Minibinder variants against a Lactococcus ASCH domain-containing protein

Target sequence: MDVEKMMRQAGFDPADFGSAYVFGNDTENITNPALADDLAELVRLGVKTATTSALIDYERENEALPVADGKVDLILNSTLELVAIVRNRNVYVTTFDQVSKEHAFKEGEGLPEHCFGKKFEEVSESDRSFVLEYWRRVHEQFFRRTNVYSPKMRVVCEEFEVLYPISH

Starting minibinder, 77 residues: RDPVVISANATEEELVEFFEDLFEKAREMYLNGEITREEFILIVERILKAIENVMPGSEKGEELKERLTAEFEETLA

Here is the predicted structure of the unmutated complex.
Amino acid sequence: MDVEKMMRQAGFDPADFGSAYVFGNDTENITNPALADDLAELVRLGVKTATTSALIDYERENEALPVADGKVDLILNSTLELVAIVRNRNVYVTTFDQVSKEHAFKEGEGLPEHCFGKKFEEVSESDRSFVLEYWRRVHEQFFRRTNVYSPKMRVVCEEFEVLYPISH
Amino acid sequence: RDPVVISANATEEELVEFFEDLFEKAREMYLNGEITREEFILIVERILKAIENVMPGSEKGEELKERLTAEFEETLA
Repeated sequence: MDVEKMMRQAGFDPADFGSAYVFGNDTENITNPALADDLAELVRLGVKTATTSALIDYERENEALPVADGKVDLILNSTLELVAIVRNRNVYVTTFDQVSKEHAFKEGEGLPEHCFGKKFEEVSESDRSFVLEYWRRVHEQFFRRTNVYSPKMRVVCEEFEVLYPISH
Repeated sequence: RDPVVISANATEEELVEFFEDLFEKAREMYLNGEITREEFILIVERILKAIENVMPGSEKGEELKERLTAEFEETLA
């Protein structure tokens, strides 16, 4: 994989590279191979501006947590093609049961059609609650498949801005 | 959902191992009835295309695709 080439072709200095990743784990990607593609497309469209991961996955691999340090991350699809470039604006640890409605909304999943293009402040409390409940259901299923789920499991929340493709 | 972080500096040997692990997991899930035949086919097609995208012109990449294709066909037989 040629990260330097991807960075340069998108107009970025390779020195600003943070990470490259595909959404989902092996089990979710294998079971629903379109999930990684659908989530990446939500980022490309600017609908998804947040992601949540299990803290224990970083601990098991002895990986540093993501940070909001100005570096950029490459969002790849399920065939490892570049879909979007993002930059973290806020990164924090919380527990699964404490994930906020705003973070869940920024994840972009389960949005009713009438919420597309709207900011969190512009949607009804009913829609905010629906989206959080959807987020909880799908992420509980996801984390149970990887045997890490509990309501108190620690999660890493990343909230980011989409830099590529540039909005026209 | 949990990202699968891809190493920017992976060697061809590390990429081969990565794709072999993905394929074997998909194959086990199919044989265990956890995914359908159609889901298994789609996953394998995605793996073969990913190999083309990240190992273009590679002799190891071509050998890997041939090997996985043979195992795929044998599994479906």

The binder's N-terminal segment pairs, backbone to backbone, with target Ala20, Val22 and Gly24, placing its first residue near target Glu28, Glu109 and Phe142. Two binder helices rest against the target loops around Ile30 and Leu80. All structures and changes in binding described here come from computation rather than measurement. Each design is made from the best so far, the incumbent, and compared with it.

The first design is p.Pro3Trp + p.Lys25His. Binder Pro3 lies against target Tyr21, and binder Lys25 against target Asp26 and Ile30. The variant is predicted to bind more weakly. It cannot be placed reliably on the target, so there are no contacts to explain why.

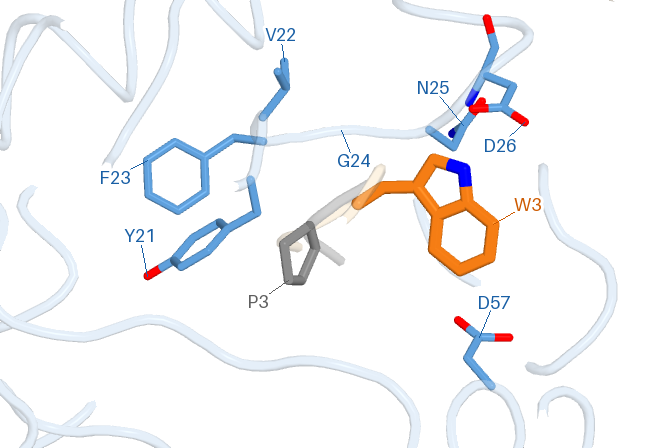
The p.Pro3Trp swap near target Tyr21 and Gly24, with the old side chain gray, the new one orange and target residues blue. In every panel, a dashed line is a polar contact in that particular model; the description keeps to bonds found in a majority of the models.

Next, p.Ile43Ala + p.Arg46Ala trims the binder's second helix. Its Ile43 touches target Ile30, while its Arg46 forms a salt bridge to target Asp37, a hydrogen bond to Ser78 and a contact with Thr79. Predicted affinity increases, and this becomes the incumbent. Binder Ala43 still meets target Ile30, but Ala46 only grazes target Thr79. The arginine's polar contacts may not repay the cost of confining a long, charged side chain, though neither swap is tested alone.

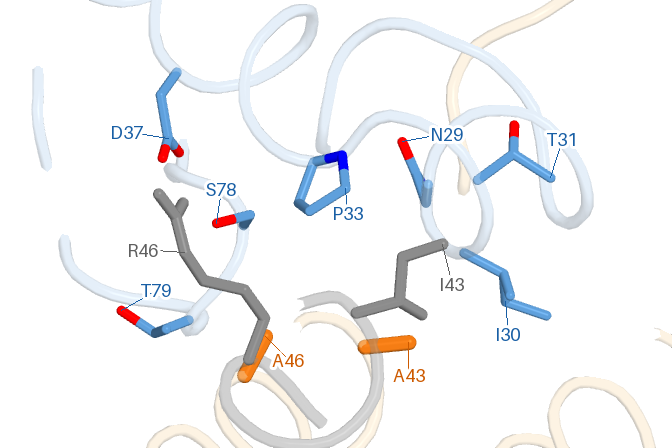
The swaps p.Ile43Ala + p.Arg46Ala with target Ile30, Asp37, Ser78 and Thr79.

In the incumbent, binder Arg1 just brushes target Ser53 and Tyr58. With p.Arg1Val, the modelled interaction gets weaker. Valine settles against target Phe23, Gly24, Leu39 and Phe142, and its backbone bonds to target Thr51 and Thr52. These added contacts do not explain the result; losing positive charge near target glutamates might.

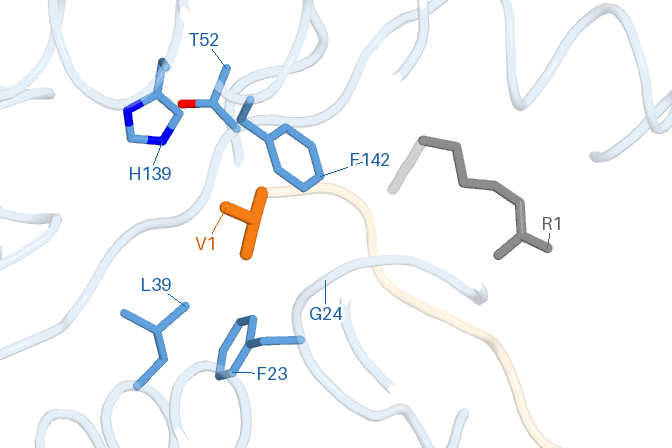
The p.Arg1Val swap near target Phe23, Leu39 and Phe142, with the old binder overlaid on the new pose.

The swap p.Ile6Leu alters a binder loop residue that touches target Met1 and Leu80 and shares a backbone hydrogen bond with target Ala20. It comes out behind in the prediction. Leucine keeps only the Met1 contact, suggesting that the side chain's branching matters here.

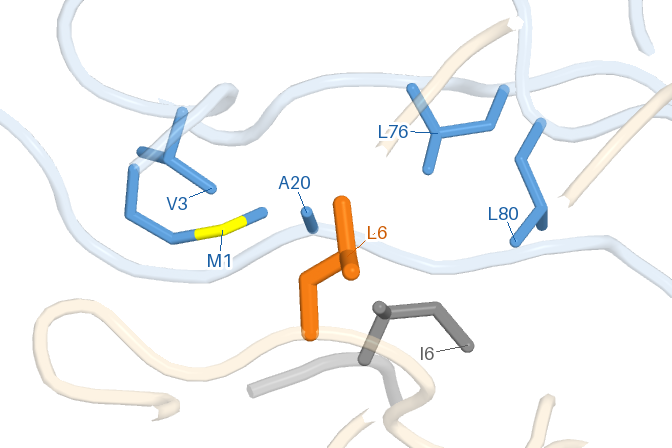
The p.Ile6Leu swap among target Met1, Ala20 and Leu80.

The following design is p.Asp2Gly + p.Asn53Ser. Binder Asp2 contacts target Phe142 and lies near the like-charged Asp57; binder Asn53 hydrogen-bonds to the backbone of target Thr79 and touches Glu81. Predicted affinity decreases sharply, and no dependable binding arrangement emerges. Glycine may loosen the N-terminus, or serine may be too short to reach Thr79.

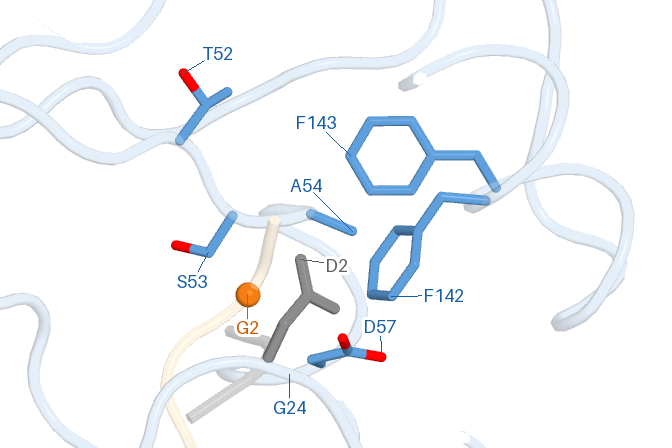
The p.Asp2Gly swap with target Asp57 and Phe142.

With p.Ile6Val, the change again falls on the isoleucine that meets target Met1, Ala20 and Leu80. This is predicted to weaken binding. Valine, like leucine, retains only Met1, so isoleucine's length probably counts along with its branching.

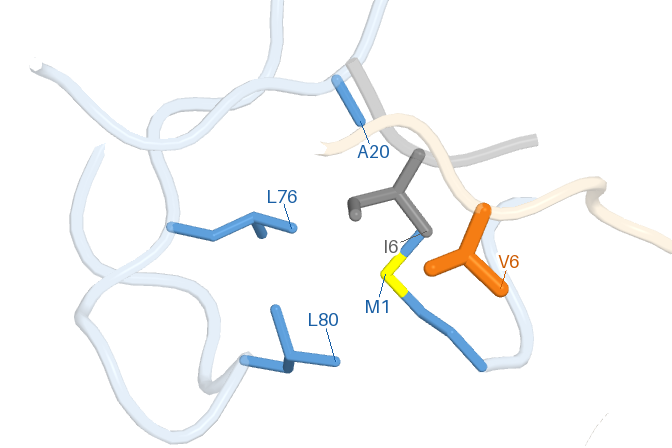
The p.Ile6Val swap beside target Met1, Leu76 and Leu80.

In p.Lys49Thr + p.Asn53Gln, both swaps lie on the binder's second helix. The lysine rests on target Thr79, and the asparagine bonds to that residue's backbone. The design is predicted to bind far more weakly, and its placement is uncertain. Both designs that replace binder Asn53 fare this way, hinting that its exact reach matters, but each carries another swap.

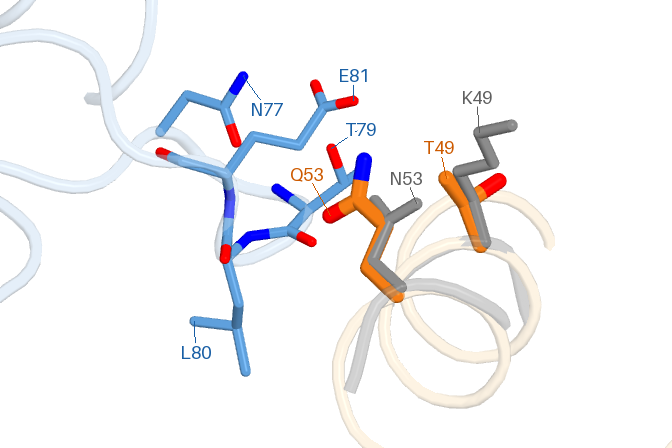
The p.Lys49Thr + p.Asn53Gln variant overlaid on the earlier design's pose, near target Thr79 and Glu81.

The swap p.Pro3Arg replaces the proline in the binder's strand, next to target Tyr21. The modelled interaction gets much stronger, making this the incumbent. Arginine keeps Tyr21 and adds a salt bridge to target Glu158, a hydrogen bond to Tyr58 and a backbone hydrogen bond with Gly24. The likely benefit is a long, positive side chain that reaches polar partners, perhaps helped by the backbone NH that proline lacks.

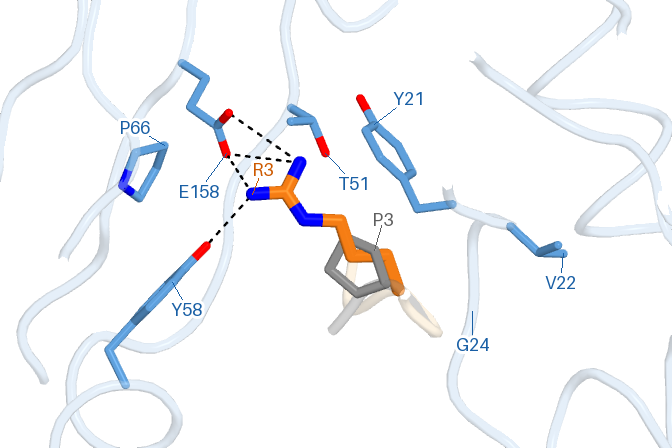
The p.Pro3Arg swap with target Tyr21, Gly24, Tyr58 and Glu158.

Then p.Arg1Val + p.Ile6Val revisits two swaps in this background. Binder Arg1 now forms salt bridges with target Glu28 and Glu109, and binder Ile6 touches target Met1, Leu76 and Leu80. The pair comes out behind in the prediction. The salt bridges vanish, and binder Val6 loses target Leu80 while keeping its backbone bond to Ala20. Either loss could contribute.

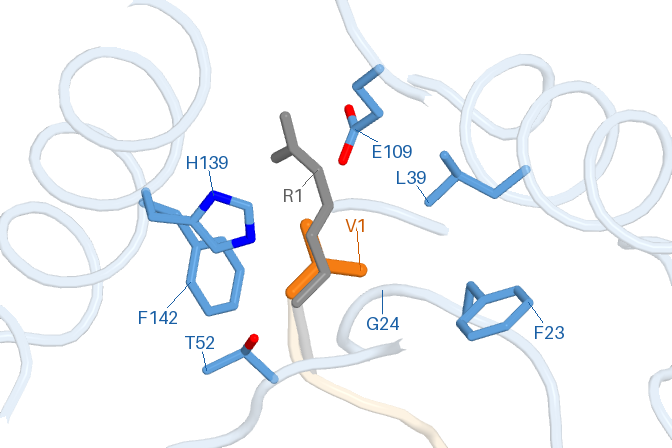
The p.Arg1Val swap near target Phe23, Glu109 and His139.

The design p.Arg1Tyr + p.Asp2Pro replaces the same salt-bridging arginine and the adjacent aspartate, which touches target Asn25 and Phe142. Predicted affinity decreases. Tyrosine lies among target Leu35, Leu39, Val138 and His139, and proline meets target Ser53, Phe142 and Phe143. This packing apparently cannot offset the lost salt bridges and the backbone bonds lost elsewhere, including that of binder Val4 to target Gly24.

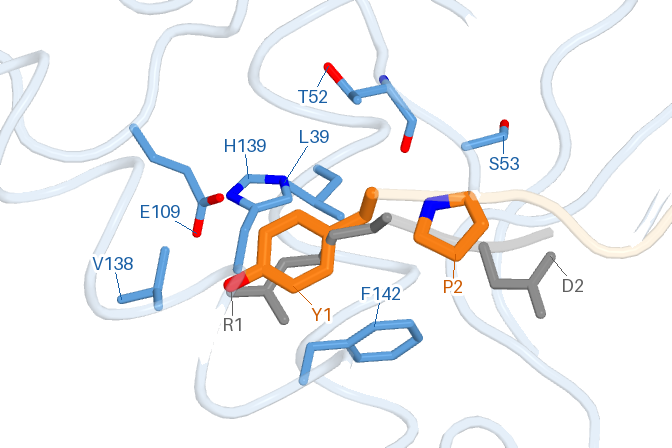
The swaps p.Arg1Tyr + p.Asp2Pro with target Leu39, Glu109, His139 and Phe142.

In p.Arg3Ala + p.Lys25Ala, two positive side chains are shortened. Binder Arg3 engages target Tyr58 and Glu158, while binder Lys25 here has a salt bridge to target Asp26 and a hydrogen bond to Thr27. The variant is predicted to bind more weakly. All these side-chain bonds disappear, although binder Ala3 keeps target Tyr21 and the Gly24 backbone bond. At least one of the charged side chains therefore seems useful.

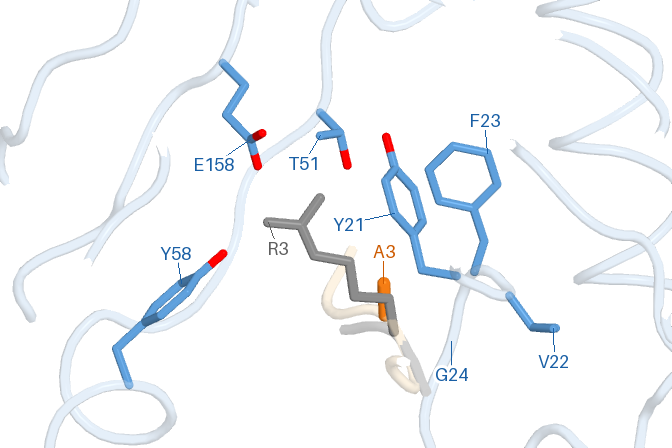
The p.Arg3Ala swap near target Tyr21, Tyr58 and Glu158.

Next comes p.Arg3Phe + p.Val4Phe. Binder Arg3 reaches target Glu158, and binder Val4 pairs with the backbone of target Val22 and Gly24. This design falls far behind in the prediction. The binder shifts: its Phe3 takes over that backbone pairing, its Phe4 lies against target Val22 and Leu80, and the salt bridges to target Glu158 and Glu109 are lost. The bulky rings appear to push the strand out of register.

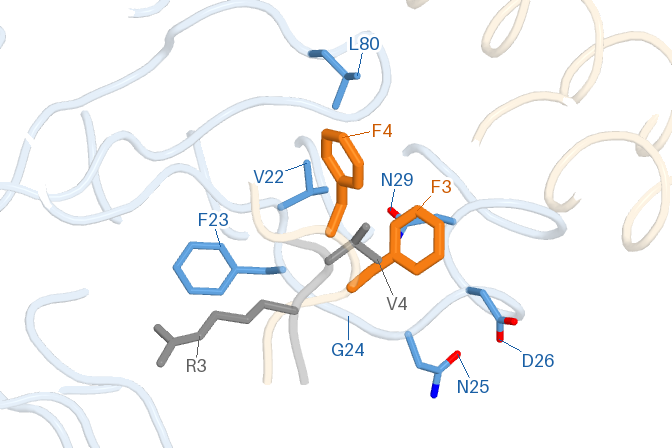
The swaps p.Arg3Phe + p.Val4Phe with target Val22, Gly24, Asn29 and Leu80.

The design p.Leu22Gln + p.Val54Ser makes a residue polar in each of the two binder helices. The leucine touches target Ile30, and the valine target Met1 and Leu80. The pair is predicted to strengthen binding and becomes the incumbent. Glutamine hydrogen-bonds to the backbone of target Glu28 and Ile30 and touches Asn29, while serine keeps target Met1 but gives up Leu80. Satisfying the loop's backbone groups is a plausible benefit, but the credit cannot be divided between the swaps.

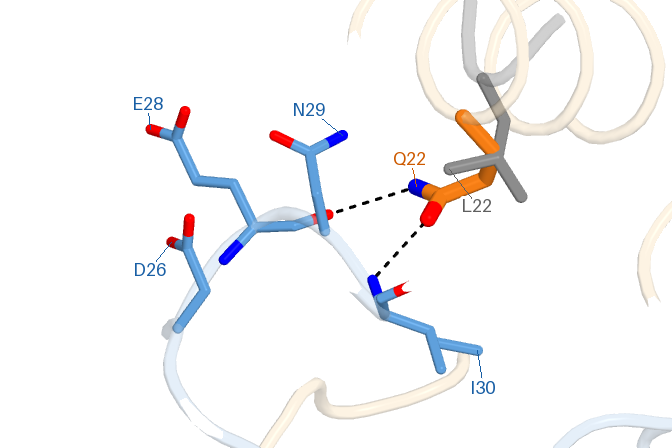
The p.Leu22Gln swap beside target Glu28, Asn29 and Ile30.

In p.Ala46Ser + p.Ser54Phe, the outgoing alanine skims target Pro33, Ser78 and Thr79, and the outgoing serine shares a backbone bond with target Met1. The modelled interaction gets much weaker. Binder Ser46 makes little contact, while Phe54 meets target Val3, Met6 and Leu80 and loses Met1. The ring may be too large to preserve that contact, though an effect of Ser46 is not excluded.

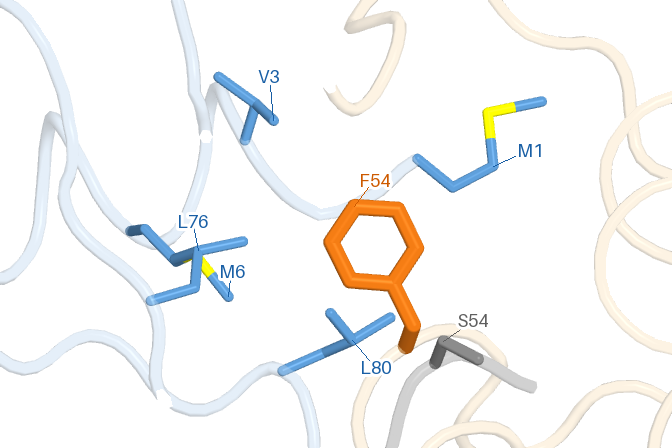
The p.Ser54Phe swap among target Met1, Val3, Met6 and Leu80.

The design p.Gln22Phe + p.Ala46Thr replaces the glutamine bonded to target Glu28 and Ile30 and the alanine near target Ser78. Predicted affinity is about unchanged, so the incumbent stays. Phenylalanine rests against target Asn29 and Ile30, and threonine against target Ser78. New packing may compensate for the lost hydrogen bonds.

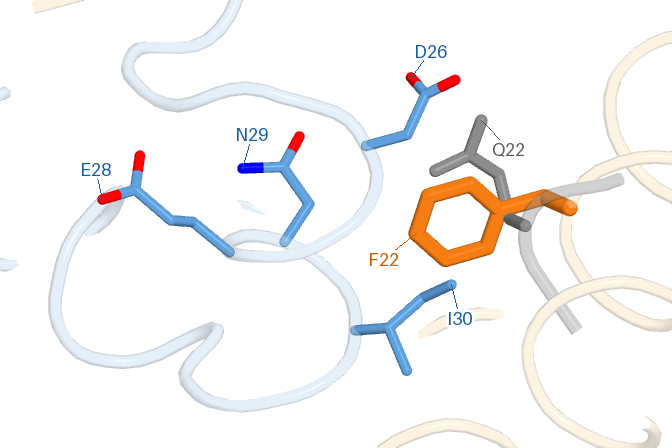
The p.Gln22Phe swap near target Glu28, Asn29 and Ile30.

The best design overall carries p.Pro3Arg + p.Leu22Gln + p.Ile43Ala + p.Arg46Ala + p.Val54Ser. It is predicted to bind far more tightly than the start, with a confidently modelled interface.

Final sequence: RDRVVISANATEEELVEFFEDQFEKAREMYLNGEITREEFILAVEAILKAIENSMPGSEKGEELKERLTAEFEETLA

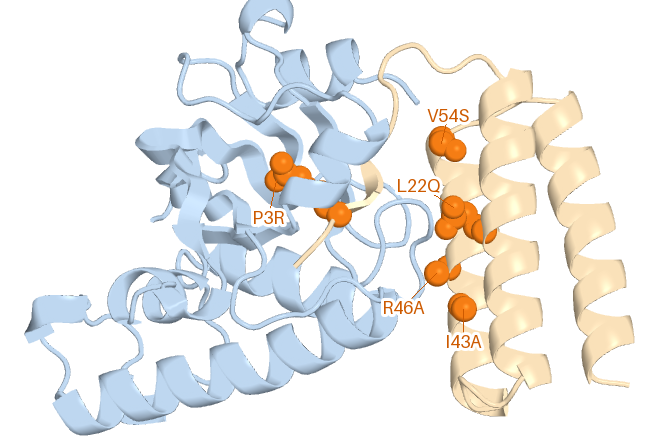
The whole final complex, with the target pale blue, the binder pale orange and side chains that differ from the start as orange spheres.

The predictions favor a binder whose N-terminal strand stays in register along target residues 20 to 24. Arginine at binder position 3, reaching target Tyr58 and Glu158, has the clearest support. They also favor arginine at binder position 1, near target Glu109, and isoleucine over leucine or valine at position 6, against target Leu80.

Evidence on the binder's helices comes from paired swaps and is less certain. There the predictions favor alanine at 43, a small residue at 46, asparagine at 53 for the target Thr79 backbone, and a compact side chain at 54 beside target Met1. Binder position 22 appears to accept either glutamine or phenylalanine. They argue against aromatic rings at binder positions 3 and 4 together, bulk at 54, and trading the N-terminal salt bridges for hydrophobic contact.